A minibinder against the exosporium leader peptide of Paenibacillus

The starting design was a 74-residue minibinder that laid its fourth strand along a strand of the target, the Paenibacillus exosporium leader peptide, and rested its helix on a neighboring patch. All structures and binding outcomes here were computed predictions, with nothing measured in an assay.

Target: MANRFLDAQLSQARSFPTATTTPVSAAGTQVATLGLNLTGAGPNAQVHFDFTAGFDVDATDPVGVTATVLRDGVPIYQVIENFDDGVNQLLSFSGADYLPPAAFHIYTVVLAFTSADPAAEVDLIGPVSFTAAGYSN

Starting design: GPYGLDVDLSNPDAENYAEKTFYSDDDPDFEKIVSVERASPGIDGLTITYKDKGRERTEINFLTKEQLEFALNQ

Predicted complex (target, then binder):
Amino acid sequence: MANRFLDAQLSQARSFPTATTTPVSAAGTQVATLGLNLTGAGPNAQVHFDFTAGFDVDATDPVGVTATVLRDGVPIYQVIENFDDGVNQLLSFSGADYLPPAAFHIYTVVLAFTSADPAAEVDLIGPVSFTAAGYSN
Amino acid sequence: GPYGLDVDLSNPDAENYAEKTFYSDDDPDFEKIVSVERASPGIDGLTITYKDKGRERTEINFLTKEQLEFALNQ
Repeated sequence: MANRFLDAQLSQARSFPTATTTPVSAAGTQVATLGLNLTGAGPNAQVHFDFTAGFDVDATDPVGVTATVLRDGVPIYQVIENFDDGVNQLLSFSGADYLPPAAFHIYTVVLAFTSADPAAEVDLIGPVSFTAAGYSN
Repeated sequence: GPYGLDVDLSNPDAENYAEKTFYSDDDPDFEKIVSVERASPGIDGLTITYKDKGRERTEINFLTKEQLEFALNQ
């Protein structure tokens, strides 16, 4: 079975940390989006994606940061990682979406967090990079 | 477990997928936890929790049975 390339996209909002910050809501903030054209896909399609985000944590208790990858608003992958108080924290992951339909898709990444500290803050500082590539037979 | 697959460490489908996604189970500081949690009817989630000295990380793949079988054959 040949692994035929369909489409690839890169969304790189920030290449490195900056002085400008974006607050992350505890309930969730969309931090990345890209579109992939899979309309020519065969029956065995897959998407491979990578994401990196840099942020500051200001909290008196550990913060659980959740990144959710969604295809067209439907969750397909999630990672949860704990962070202590500190600057220049980095969450990075790679994963896959298996058997997406042969259509154009929008992939999004939503960051959220939980903490025992009700005053916890998470601020996106960068980098922010989201890549995806689609293949099929 | 909570899904149609009774996923414990003896379930070959869940163990095969987890084995492909883990580092090494020879590391004494690495803790492998595999669970399957239902995300919605007809969709299984495969939860992998591991700890590498200091940080715990959980990964969840929201897969139908068909998607899980496809992933296991990659």

Binder residues T58, I60 and F62 formed backbone hydrogen bonds with target I80, Q78 and I76, respectively, while binder R55 and R57 made salt bridges to target E81. The helix gathered around target Y98 and L99. Each variant was built on and compared with the reference, meaning the best design so far.

The first variant changed F to Y at position 62, where the binder's ring lay against target P75, I76, Y77 and Q78. Predicted affinity was lower. The variant could not be placed reliably on the target, so a cost for burying the added hydroxyl was only a possibility.

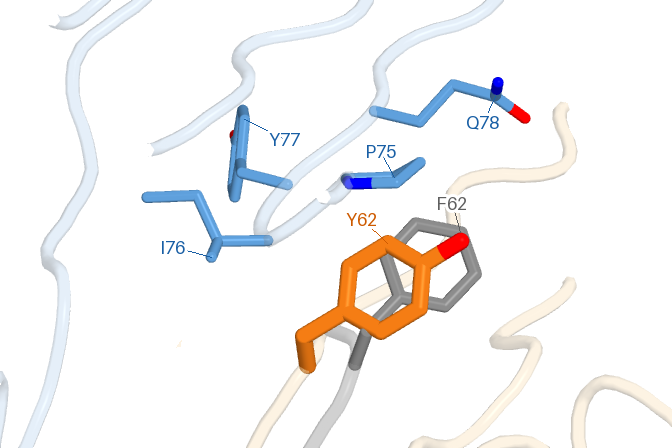
F to Y at position 62, overlaid on the reference pose, with the old side chain gray, the new one orange and target P75, I76, Y77 and Q78 blue. Throughout, dashed lines are the polar contacts of just the one model drawn; the text follows the consensus of the predictions, so the two can differ.

In the binder's helix, Q to L at position 67 replaced a residue that hydrogen-bonded to the backbone of target Y98 and touched Y98 and L99. The calculation disfavored it, and no dependable complex emerged. Leucine's side chain cannot form hydrogen bonds, which may have been the cost.

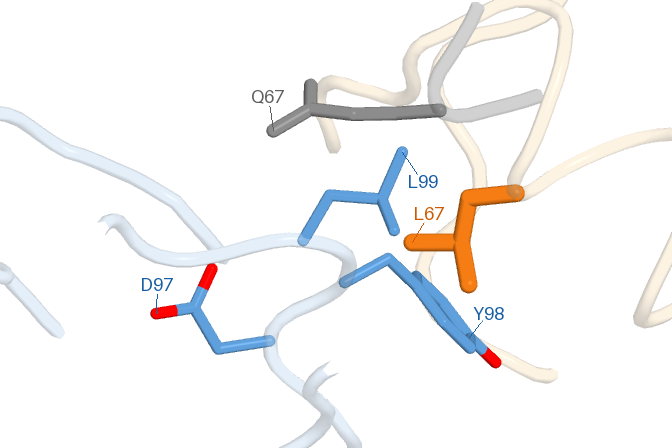
Q to L at position 67, overlaid on the reference pose beside target D97, Y98 and L99.

E to D at position 59 shortened a binder side chain that hydrogen-bonded to target Y77 and lay against Y77 and V79. This was predicted to be harmful. The binding geometry became uncertain, perhaps because aspartate kept the charge but lacked the reach.

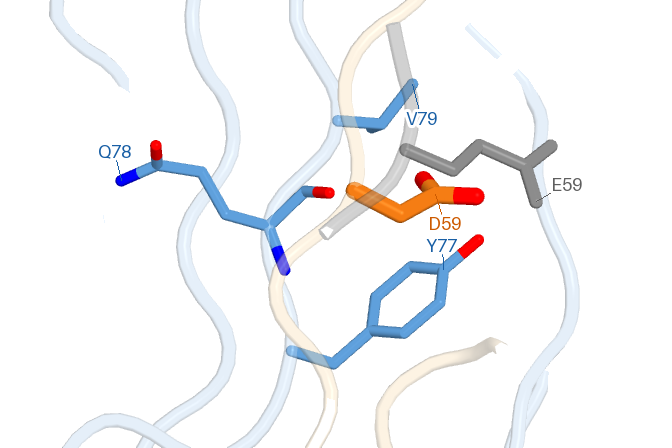
E to D at position 59, overlaid on the reference pose beside target Y77, Q78 and V79.

T to I at position 58 altered a binder residue whose backbone paired with target I80. Predicted affinity fell, and the binder had no clear placement. Isoleucine suits strands and offers the same backbone groups, so the contacts did not explain the result.

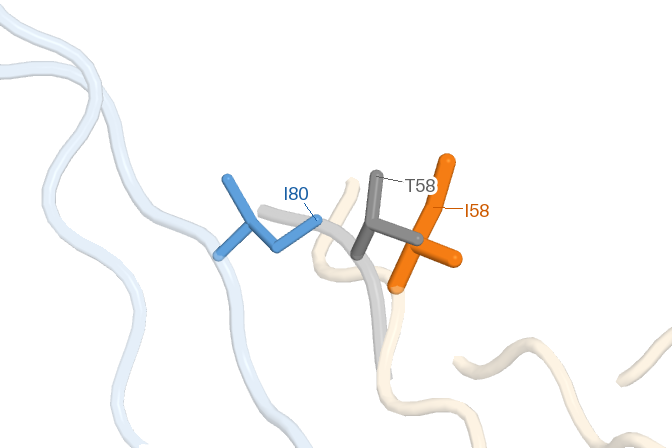
T to I at position 58, overlaid on the reference pose beside target I80.

The binder's L63 rested against target Y98. Changing L to H at position 63 was disfavored by the calculation. No trustworthy pose resulted, though the more polar histidine was plausibly a poorer partner for the tyrosine ring.

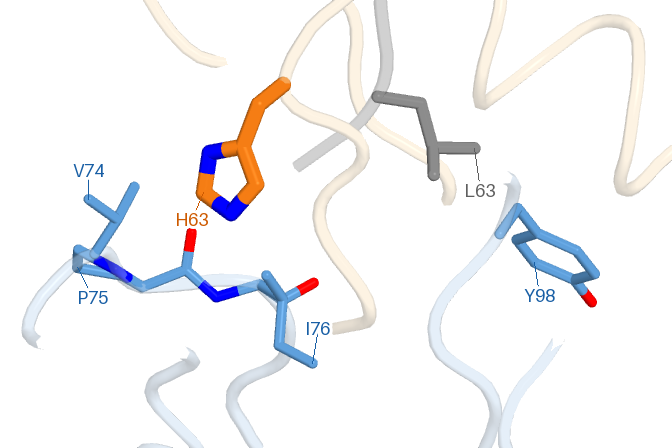
L to H at position 63, overlaid on the reference pose beside target V74, P75, I76 and Y98.

R to Q at position 55 neutralized a binder residue that formed a salt bridge with target E81. The variant had lower predicted affinity and an unresolved pose. The starting design may have depended on that charge pair to steady the end of its strand.

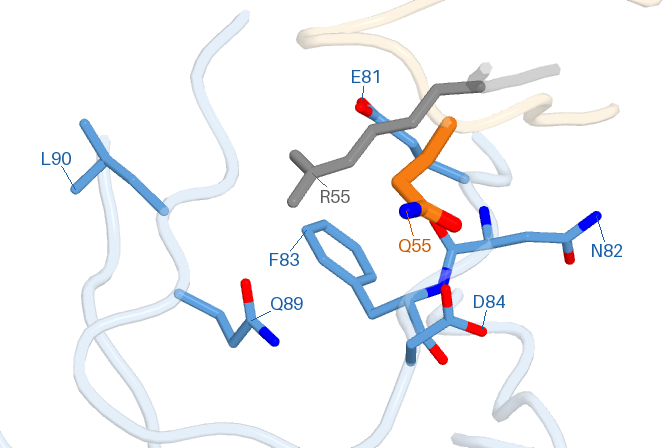
R to Q at position 55, overlaid on the reference pose near target residues including E81, N82 and D84.

A to P at position 71 changed a binder helix residue in contact with target Y98. It was predicted to be harmful, and the modelled complex was unreliable. Proline lacks the backbone NH that a helix needs and may have distorted this turn.

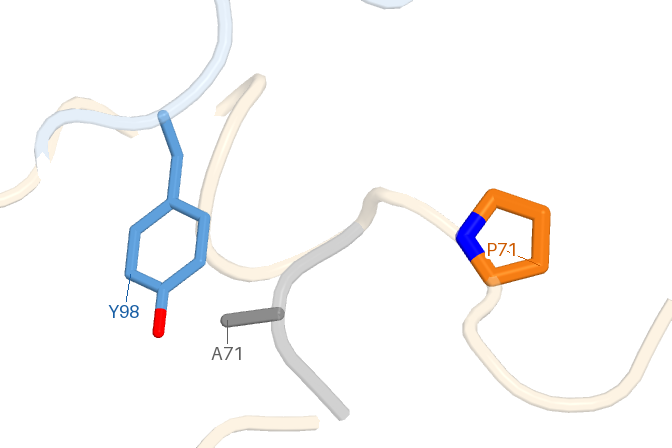
A to P at position 71, overlaid on the reference pose beside target Y98.

Q to Y at position 67 put an aromatic ring in place of the binder amide that bonded to target Y98. Predicted affinity dropped, with no convincing placement. Tyrosine can donate a hydrogen bond, but probably not from where the glutamine did.

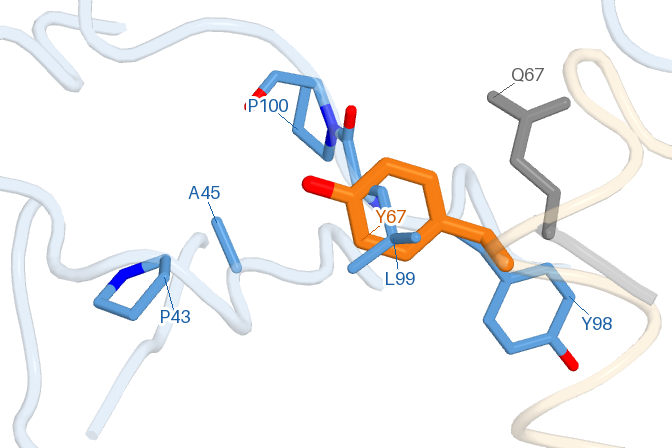
Q to Y at position 67, overlaid on the reference pose near target residues including A45, Y98 and L99.

Q to I at position 67 exchanged the same glutamine, beside target Y98 and L99, for a branched hydrocarbon. The calculation disfavored the replacement and left the pose in doubt. As with leucine, a greasy side chain apparently could not stand in for the hydrogen bond.

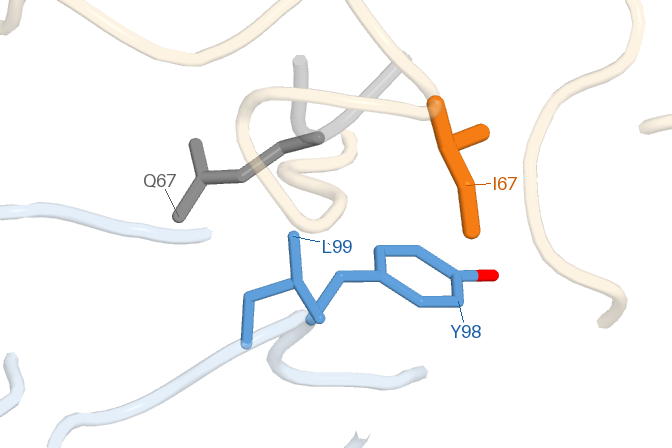
Q to I at position 67, overlaid on the reference pose beside target Y98 and L99.

On the binder's third strand, T to I at position 49 changed a residue with no consistent target contact. Predicted affinity was much higher, and this variant became the reference. I49 also stayed off the target, but binder E56 now lay against target N82 and hydrogen-bonded to it, including backbone to backbone. Isoleucine may have firmed up the binder's sheet and so extended the strand pairing indirectly.

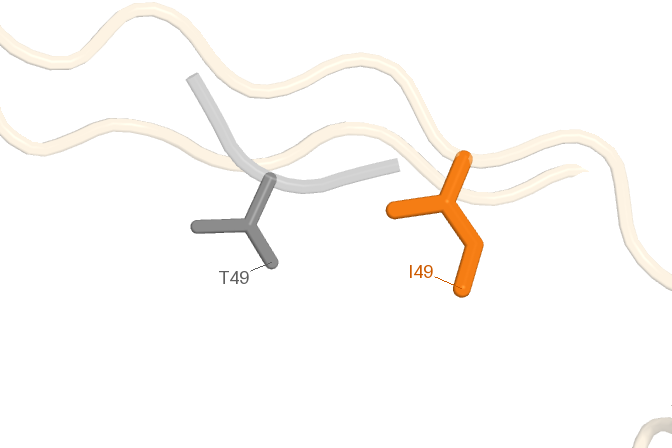
T to I at position 49, with the earlier binder overlaid on the new pose and no target residue close enough to draw.

G to A at position 45 added a methyl group on the same strand, also at a site without steady target contact. The calculation favored it, and it joined I49 in the reference. A45 did not engage the target, but binder Y3 gained a hydrogen bond to target Y98. Meanwhile binder R55 lost its salt bridge to target E81, and binder E56 its hydrogen bonds to target N82. That trade did not clearly explain the gain; replacing a flexible glycine may have stiffened the fold.

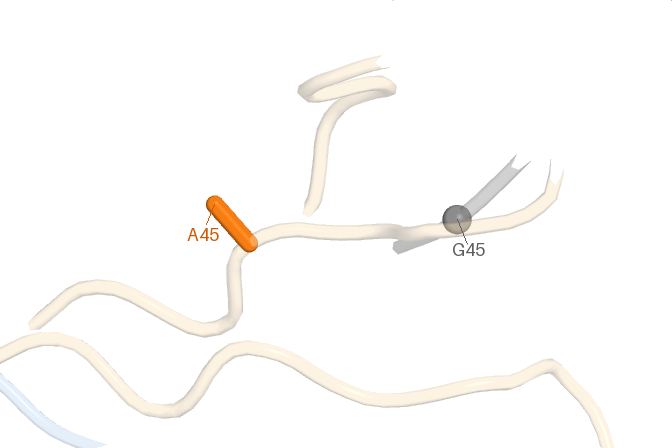
G to A at position 45, with the earlier binder overlaid on the new pose and no target residue close enough to draw.

In this reference, binder Q67 still bonded to the backbone of target Y98 and touched Y98 and L99. Q to V at position 67 was predicted to be very harmful, and no credible pose remained. Valine is short and nonpolar, and the results at this position together suggested that both glutamine's length and its amide mattered.

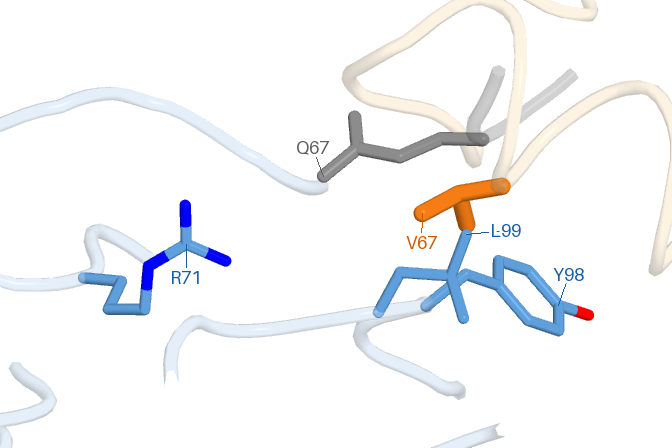
Q to V at position 67, overlaid on the reference pose beside target R71, Y98 and L99.

P to E at position 12 altered a binder loop residue with no lasting target contact. Predicted affinity was about the same, and the reference was kept. The glutamate found no target partner either, which probably explained the indifference.

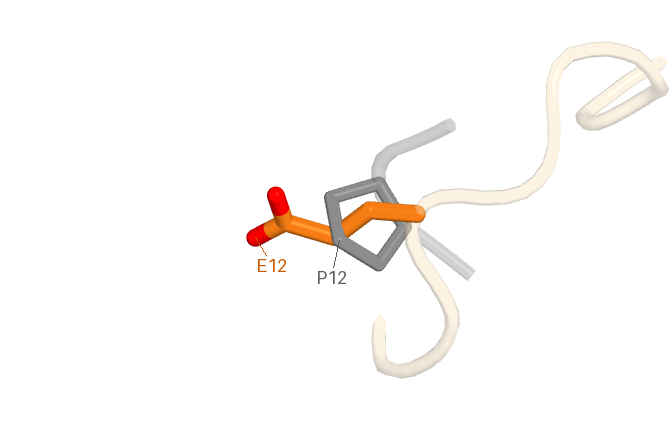
P to E at position 12, with no target residue close enough to draw.

Y to F at position 3 removed the hydroxyl from a binder loop residue that hydrogen-bonded to target Y98. The replacement was predicted to be harmless, but was not carried forward. F3 only grazed target Y98, suggesting that the bond contributed little and was not the main benefit of binder A45.

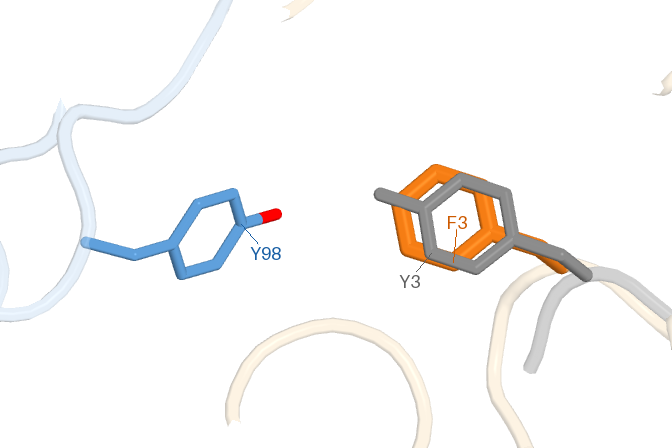
Y to F at position 3, beside target Y98.

F to V at position 62 put a small branched side chain where the binder's ring spanned target P75 through Q78. Predicted affinity was lower. V62 kept its backbone bond and contact with target I76 but no longer reached P75, Y77 or Q78, so lost surface coverage was the likely cause.

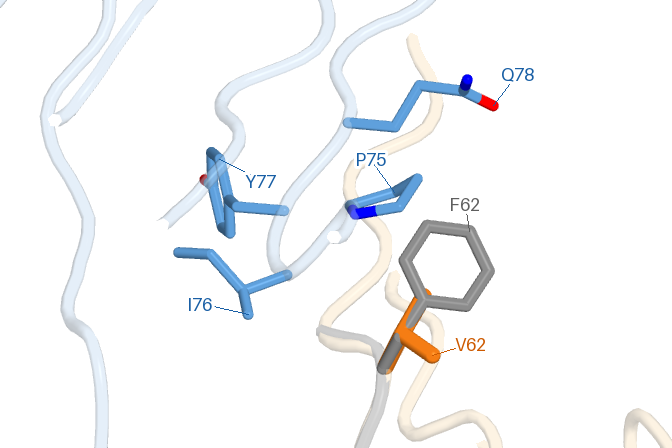
F to V at position 62, beside target P75, I76, Y77 and Q78.

F to W at position 62 enlarged the ring over that same stretch. The calculation was indifferent, and the reference retained phenylalanine. W62 kept the backbone bond and covered target P75, I76 and Y77, though not Q78. A broad ring seemed useful, yet aromaticity alone had not sufficed for tyrosine, whether because of its hydroxyl or because it was tried in the starting design.

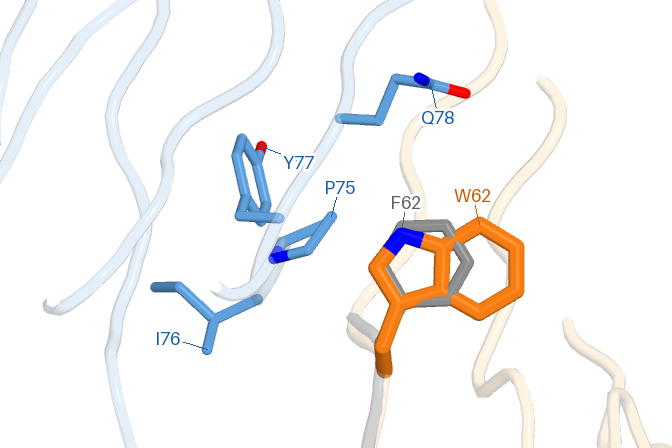
F to W at position 62, beside target P75, I76, Y77 and Q78.

The best design combined T to I at position 49 with G to A at position 45. Its predicted affinity was much higher than that of the start, and its interface was modelled with confidence.

Final design: GPYGLDVDLSNPDAENYAEKTFYSDDDPDFEKIVSVERASPGIDALTIIYKDKGRERTEINFLTKEQLEFALNQ

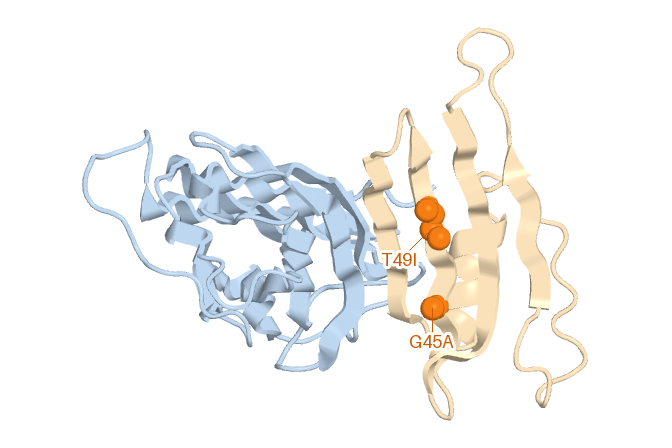
The final complex, with the target pale blue, the binder pale orange and the changed side chains, A45 and I49, as orange spheres.

The predictions favored a binder that paired its backbone at positions 58, 60 and 62 with target I80, Q78 and I76. Position 62 did best with a large, mostly nonpolar ring, F or W, over target P75 through Y77. At the strand's other end, binder R57 held a salt bridge to target E81 and a hydrogen bond to the backbone of target S92, although it was never varied. In the helix, binder E66, Q67, F70 and A71 covered the patch around target Y98 and L99, and glutamine at position 67 was preferred to L, Y, I and V.

The calculation also disfavored valine or tyrosine at binder position 62 and proline in the helix, along with binder Q55, I58, D59 and H63. All of these but the valine were tried only in the starting design, whose pose was easily unsettled, and binder R55, E59 and L63 made no steady contacts in the final complex, so those warnings may not transfer. The predicted gains came from isoleucine and alanine on the third strand, away from the target, which argued for preserving the contact residues and improving the fold that supported them.